The target is a HAD domain-containing protein from Demequina.

Target sequence: MTGAAARPLLLLDFDGVLNIDASRGAYKKNPAVPRHWQQKLLHADGMAYRVRYSWEVVRRLNHMRVAYGFEWLWLTTWREHGPQTIRPALRTLDDGHIAWNASDGQGHRGYERDPNGAAKTAHVEWINGDEARPFVWIDDEAVRWFDPSRLRTPVEHLAVQTDPMWGLTNDDLDRVEEFFAAHPSHAGPGEQS

Starting binder: MEIIKFKNSTLYASADPEKKEFSFAALDKAGEPVRSMEFEDEDEYLEAKADAIEYVLEEDAAS

The two are predicted to dock like this:
Amino acid sequence: MTGAAARPLLLLDFDGVLNIDASRGAYKKNPAVPRHWQQKLLHADGMAYRVRYSWEVVRRLNHMRVAYGFEWLWLTTWREHGPQTIRPALRTLDDGHIAWNASDGQGHRGYERDPNGAAKTAHVEWINGDEARPFVWIDDEAVRWFDPSRLRTPVEHLAVQTDPMWGLTNDDLDRVEEFFAAHPSHAGPGEQS
Amino acid sequence: MEIIKFKNSTLYASADPEKKEFSFAALDKAGEPVRSMEFEDEDEYLEAKADAIEYVLEEDAAS
């Protein structure tokens, strides 16, 4: 008998995906985008960052995480601040972040910009390793450069490019949910140790 | 603290100009945020609060 399918991954950018550029005009009703926009001041490295996000987006992603059991990893230039700062402020049910620091051994500096998403793309190409984990990758820019033929191991996936003005749309969220519903796992928070 | 009641939600607002702490939260009947915002600038806070009230009124009209 074959074993359990590999646990799916959500690889999530923050800026342009949850944290949007939309201004005061985003408070008008628009049926294509989620509602209930919030604004918080997040503190990281002694700096204050204005973050605008939709509680509906976060709540829906959290619900999917509970329902389908995927692993939620930040793939963002916020690095460790994902679980340290974003999680407590936005109440995300994420599982941490992908480290780009000394643990990668590749010379990536934790605070450098990632032009054209080159570091993110290289990481996505490698993360599948031999396990062939199905994945969703959501990013406002880096997904543009993604070439699935460069995956170390071919695997089912969904790449979603967002508009940084609005981030995840209702249609985007429907596509993400459809993908995870087709690849359920119980390796998440409700699994016995 | 200021409290403004609407058809489907309640807005709570707090302003402390000395500490530059300004915030409001419009919460639905289940306590979920409809619109919640934090500011360090009073003028930005006042403008955003007015916009949030308009947004809540639009939500109420659509419900």

All structures and binding outcomes here are computed predictions, and none has been measured.

## Round 1

Binder strand residue M37 rests against target Y27 and Q39, while helix residue A62 has no lasting contact. Is the M37E, A62K variant predicted to be the better binder?

Result: Yes, predicted far better, and it becomes the incumbent. E37 forms a salt bridge with target R24, replacing those from binder E47 and D51, and lies against target W37 and Q39. K62 sits near the like-charged target R35, so the new bridge is the likelier benefit, though neither swap is tested alone.

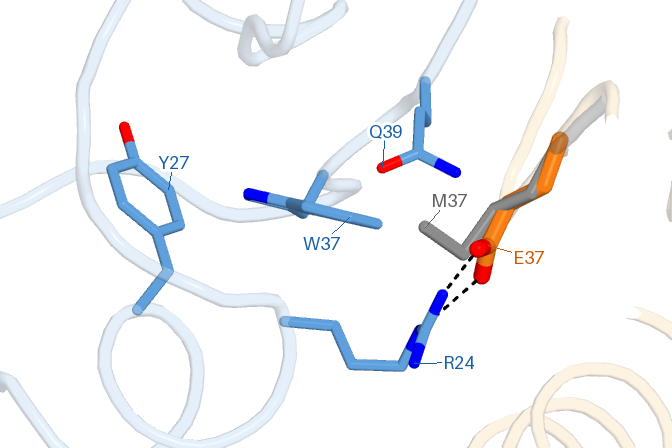
M37E with target R24, Y27, W37 and Q39; close-ups show old side chains gray, new ones orange and target residues blue. These views use one predicted model apiece and draw its polar contacts as dashes; only those that persist from model to model count as bonds in the text.

## Round 2

Binder loop residue P33 nestles against target Q38 and W55. Strand residue E38 pairs backbones with target Q39, touches K40 and hydrogen-bonds to L41's backbone. Would P33T with E38D be expected to mature affinity?

Result: No, predicted affinity erodes sharply, and no reliable complex emerges. Losing proline's rigidity or glutamate's reach could be responsible.

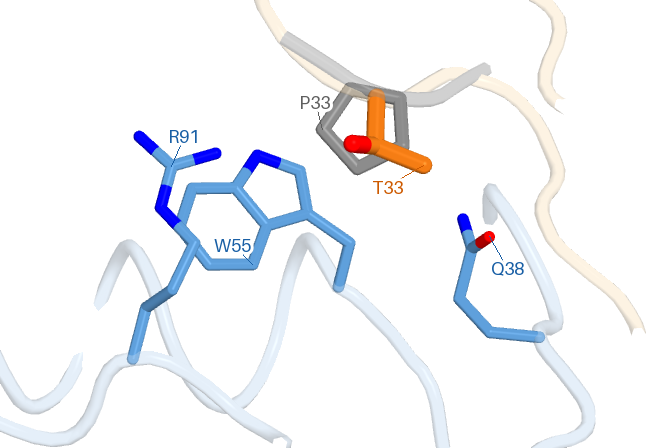
P33T overlaid on the incumbent's pose, with target Q38, W55 and R91.

## Round 3

P33A and E38M revisit those binder positions, and E59A removes a helix salt bridge to target R35. Is this an upgrade?

Result: No, a large predicted downgrade, with the binder's placement uncertain. Removing the proline ring and two acids may cost both shape and attraction to this basic surface.

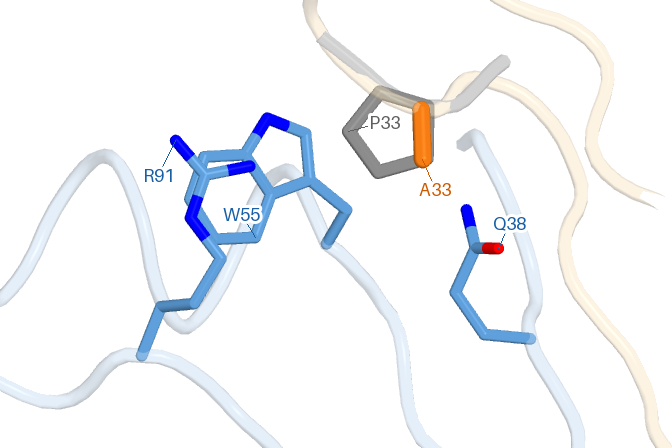
P33A overlaid on the incumbent's pose, with target Q38, W55 and R91.

## Round 4

Binder loop residue E32 hydrogen-bonds to target W55 and bridges to R59. P33 also touches W55, and strand residue S36 hydrogen-bonds to target Q38. Do E32Y, P33S and S36N send binding up, down or leave it flat?

Result: Far down, as modelled, without a dependable pose. The loop loses its charge and its proline together, so the cause is unresolved.

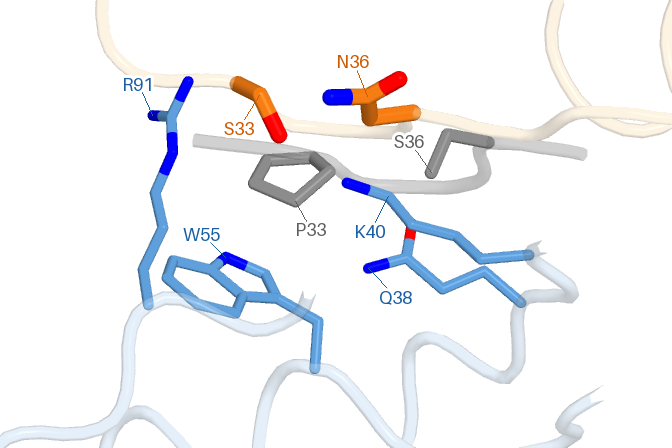
S36N and P33S with target Q38, K40, W55 and R91.

## Round 5

Binder loop residue G31 grazes target R91, E32 engages W55 and R59, and strand residue F39 brushes target R24, Q39 and L41. How do G31V, E32F and F39N change binding?

Result: They severely erode predicted binding, leaving no trustworthy arrangement. The loop may need glycine's flexibility or the acid, and F39 may support the binder's own fold.

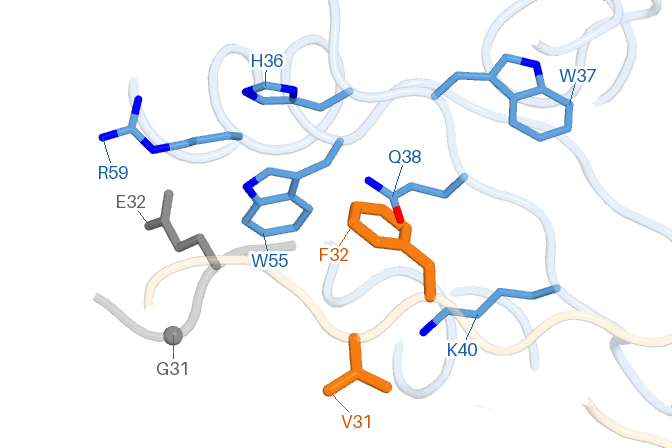
E32F and G31V overlaid on the incumbent's pose, with target H36, W37, Q38, K40, W55 and R59.

## Round 6

E32D shortens the binder acid beside target W55 and R59, and S36D replaces the hydroxyl that bonds to target Q38. What's the binding verdict?

Result: Unfavorable, with much weaker predicted binding. D32 keeps the R59 bridge but loses the W55 hydrogen bond. D36 bridges to target K40 but gives up its hydrogen bonds to Q38, and binder P33 no longer leans on Q38. The new bridge perhaps cannot repay the disturbance around Q38.

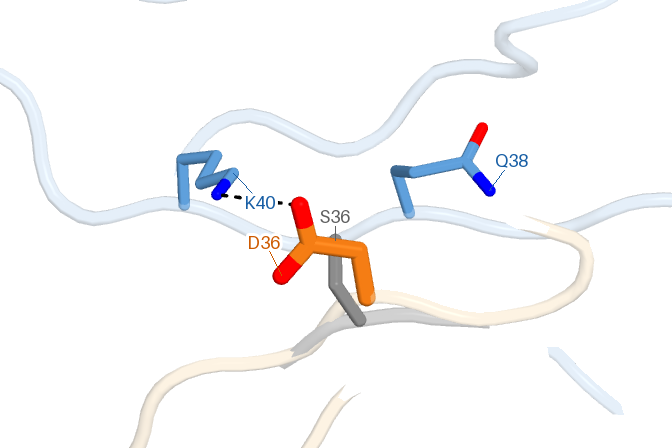
S36D with target Q38 and K40.

## Round 7

Binder E38 runs along target Q39, K40 and L41, while E59 bridges to target R35. Is the E38D, E59Y variant predicted to bind better?

Result: No, predicted worse. D38 preserves the strand contacts, whereas Y59 rests on target H36 without the salt bridge, and binder S36 loses a hydrogen bond to Q38. The missing charge at 59 is a plausible cause.

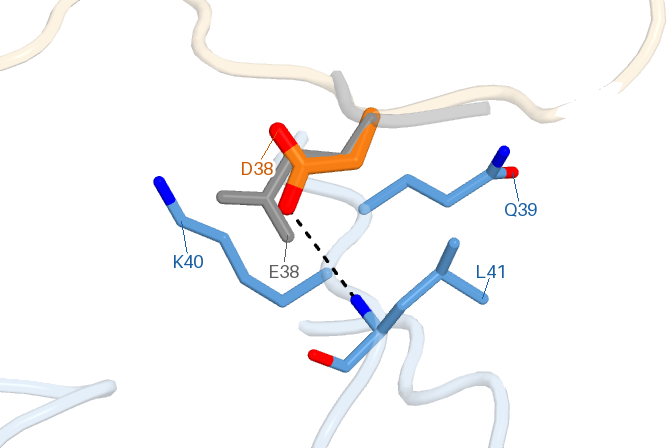
E38D with target Q39, K40 and L41.

## Round 8

Binder E32 contacts target W55 and R59. In the binder's helix, E44 bridges to target R50 and A48 skims R24. Would E32D, E44K and A48D be expected to mature affinity?

Result: No, computed affinity falls steeply. D32 switches its bridge to target R91, and binder D48 and D51 both bridge to R24. K44 holds no contact, and binder E37 leaves target W37. Charge reversal at 44, or crowding acids around R24, may outweigh the added bridges.

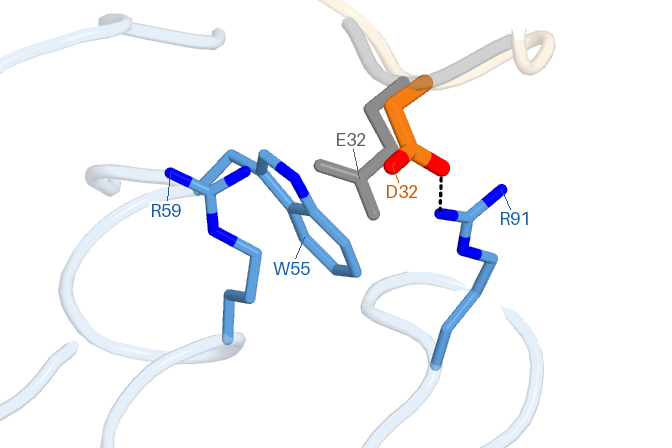
E32D with target W55, R59 and R91.

## Round 9

Binder E37 bridges to target R24 and touches W37 and Q39, while helix residue V56 has no regular partner. Is E37L with V56L an upgrade?

Result: No, a major predicted downgrade, and the docking becomes uncertain. Leucine cannot pair with arginine's charge, a likely cost, though V56L may contribute.

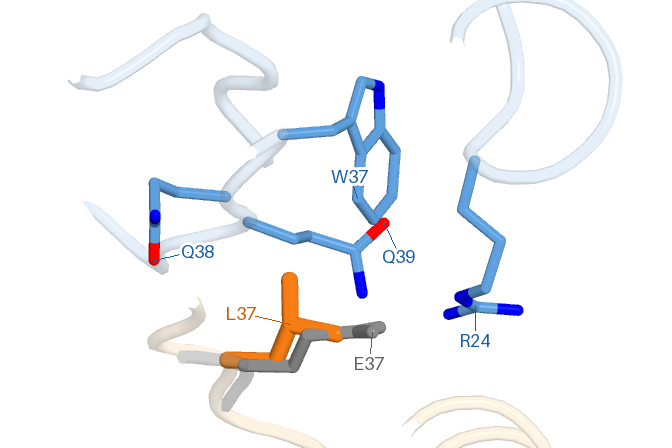
E37L overlaid on the incumbent's pose, with target R24, W37, Q38 and Q39.

## Round 10

Binder S36 and E38 both pair backbones with target Q39, while also contacting Q38 and K40–L41 respectively. Up, down or flat for S36A with E38S?

Result: Far down in the prediction, with no settled pose. Both could still make backbone bonds, which suggests the hydroxyl, the acid or both matter too.

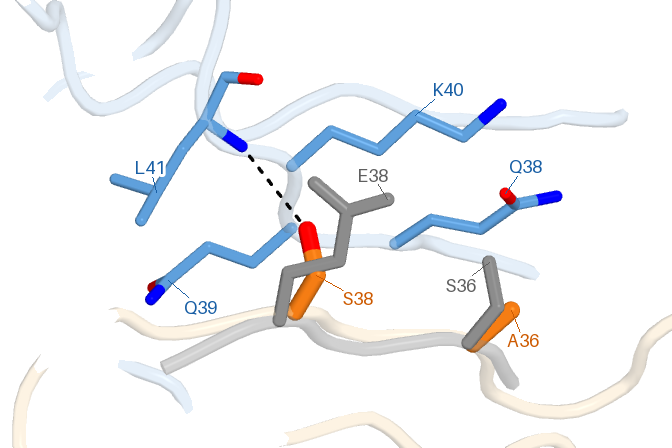
S36A and E38S with target Q38, Q39, K40 and L41.

## Round 11

Binder A15, on another strand, has no persistent target contact, while E32 engages target W55 and R59. How do A15P and E32D change binding?

Result: They boost predicted binding, giving a new incumbent. D32 stays against W55 and bridges to target R91, and P15 makes no stable contact. The contacts don't explain the gain, but the other swaps in rounds 6 and 8 now look more suspect than E32D.

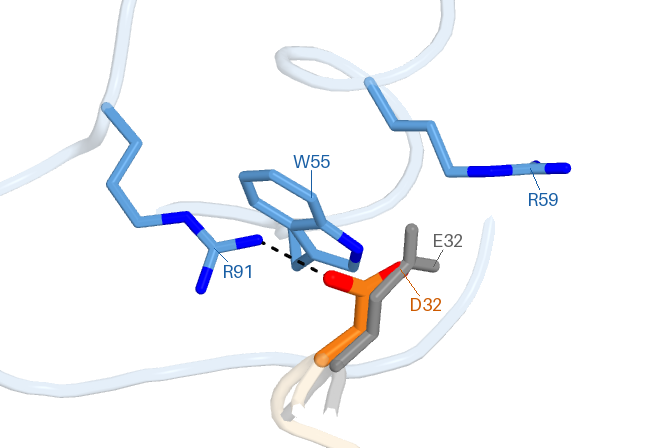
E32D with target W55, R59 and R91.

## Round 12

Binder E37 bridges to target R24. Helix residue Y55 lies against target K28 and H36, hydrogen-bonding to the latter. What's the verdict on E37A with Y55F?

Result: Unfavorable, with far weaker modelled binding and no credible complex. The swaps delete a carboxylate and a hydroxyl, and either may be an anchor.

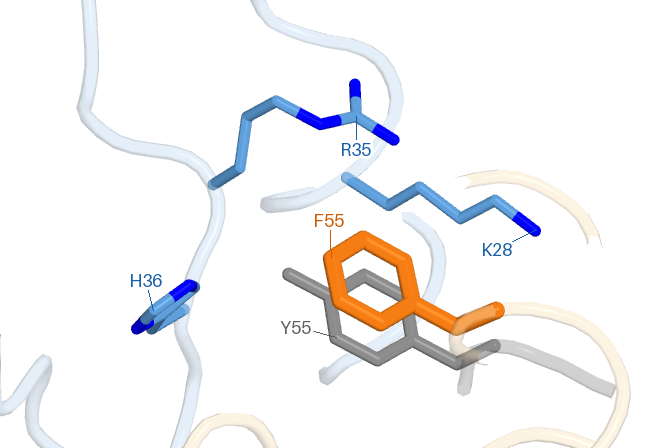
Y55F with target K28, R35 and H36.

## Round 13

Binder D32, E37 and E59 bridge to target R91, R24 and R35 respectively. Is the D32Q, E37Q, E59Q variant predicted to be the better binder?

Result: No, predicted far worse, with its position unresolved. Glutamine is polar but neutral, which suggests that charge itself matters at one or more of these sites.

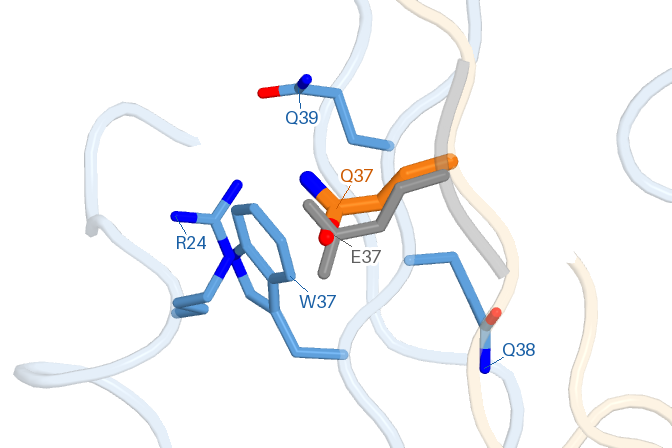
E37Q overlaid on the incumbent's pose, with target R24, W37, Q38 and Q39.

## Round 14

Binder E38 lies along target Q39 to L41, and binder A48 only grazes R24. Would E38V with A48L be expected to mature affinity?

Result: No, predicted affinity drops heavily, and no convincing pose remains. Valine suits strands but offers no charge beside target K40, and leucine may crowd R24.

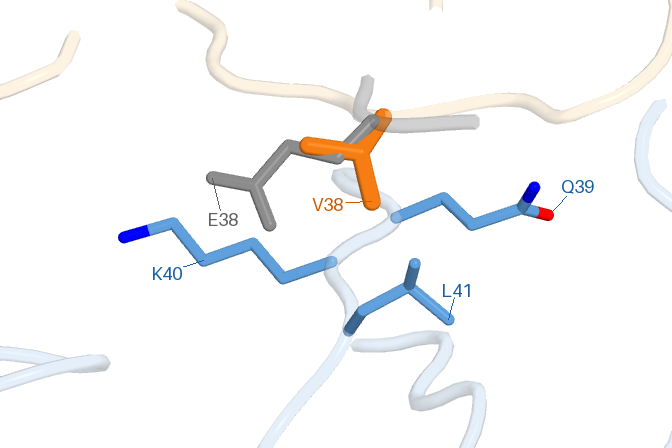
E38V with target Q39, K40 and L41.

## Round 15

Binder strand residue T10 has no sustained target contact, S36 hydrogen-bonds to target Q38, and loop residue E40 touches target L41. Is the combination of T10V, S36T and E40F an upgrade?

Result: Yes, a predicted upgrade, and it takes over as incumbent. T36 keeps serine's bonds, F40 covers target L41 and A48, and V10 stays out of the interface. Binder V34 shifts its backbone bond from target H36 to Q38. Added hydrophobic contact and threonine's preference for strands may both help.

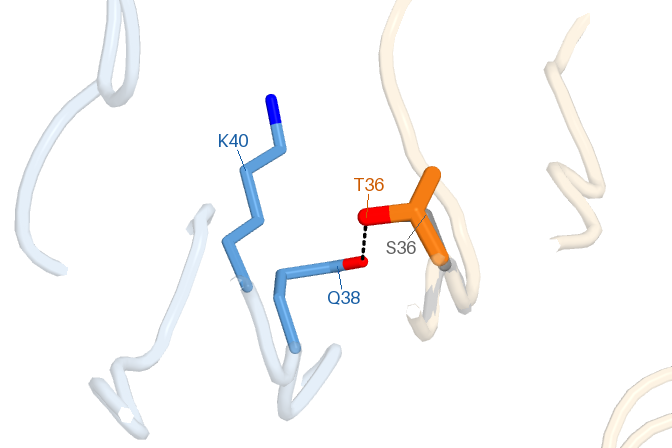
S36T with target Q38 and K40.

## Round 16

Binder D32 contacts target W55 and R91, while strand residues V34 and T36 hydrogen-bond to Q38. Up, down or flat for D32V, V34T and T36H?

Result: Far down, by prediction, and the binder cannot be placed reliably. Losing the acid at 32 or the small hydroxyl residue at 36 could explain it.

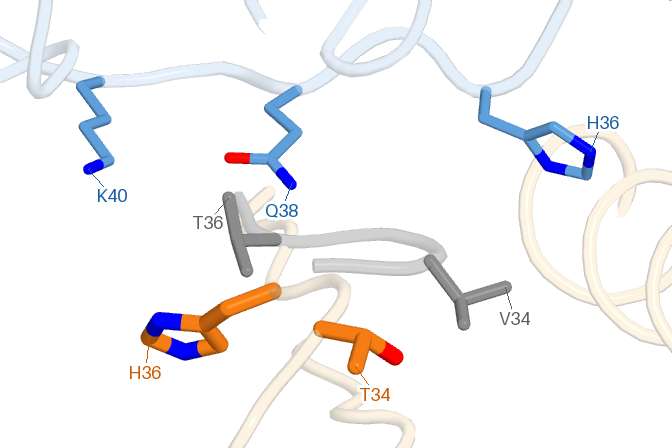
T36H and V34T with target H36, Q38 and K40.

## Round 17

Binder P33 touches target Q38 and W55, and T36 bonds to Q38. Binder strand residue R35 hydrogen-bonds to target W37's backbone, close to the like-charged R24. How do P33H, R35L and T36Y change binding?

Result: They greatly erode predicted binding. H33 keeps its backbone bond to Q38 but loses proline's snug fit. L35 removes the repulsion along with the bond to W37, and Y36 reaches target K40 but drops the side-chain bond to Q38. These losses probably outweigh the relief.

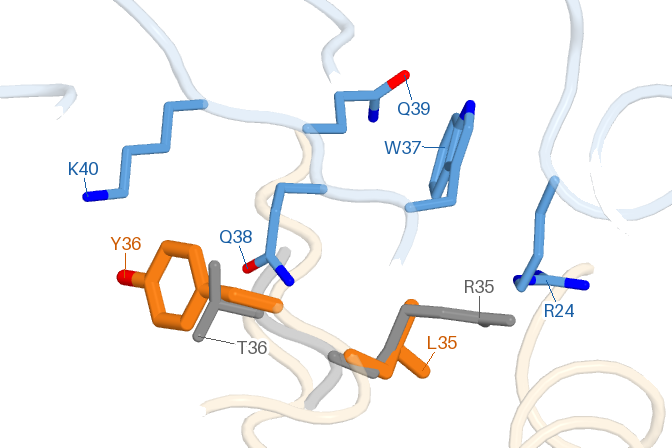
T36Y and R35L with target R24, W37, Q38, Q39 and K40.

## Round 18

Binder P33 sits against target Q38 and W55, and E38 against K40 and L41. What's the verdict on P33Q with E38K?

Result: Unfavorable, with much weaker predicted binding and no clear pose. Lysine may repel target K40, and the proline's fit is probably lost again.

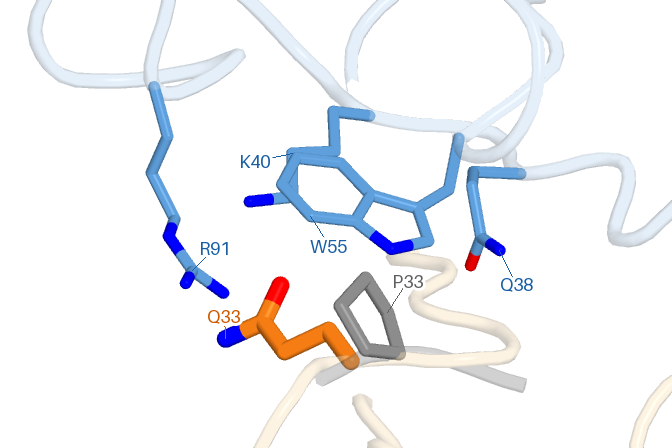
P33Q overlaid on the incumbent's pose, with target Q38, K40, W55 and R91.

## What the predictions favor

The best design comes from round 15 and carries T10V, A15P, E32D, S36T, M37E, E40F and A62K. It is predicted to bind far better than the start, with a confidently modelled interface.

Final binder: MEIIKFKNSVLYASPDPEKKEFSFAALDKAGDPVRTEEFFDEDEYLEAKADAIEYVLEEDAKS

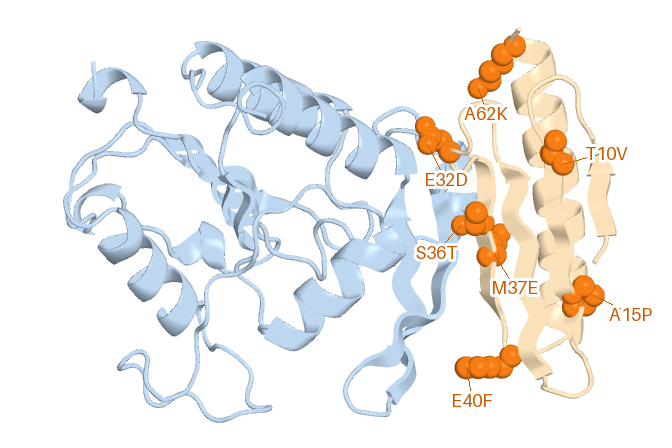
The final complex, with the target pale blue, the binder pale orange and side chains changed from the start as orange spheres.

The predictions favor a binder strand, residues 34 to 38, laid along target W37 to L41. It works best with arginine at 35 bonding to W37's backbone, a small hydroxyl residue at 36 for Q38, and glutamates at 37 for R24 and at 38 beside K40. In the flanking loops, they favor an acid at 32 near target R91 or R59, proline at 33 against Q38 and W55, and phenylalanine at 40 over L41 and A48. The binder's helix contributes tyrosine at 55 for target H36 and an acid at 59 for target R35.

Since swaps always come in groups, each preference is an inference. The predictions argue against neutralizing or reversing the acids at 32, 37, 38 and 59, replacing P33, putting bulky residues at 36, and adding salt bridges at the expense of existing hydrogen bonds and close fit.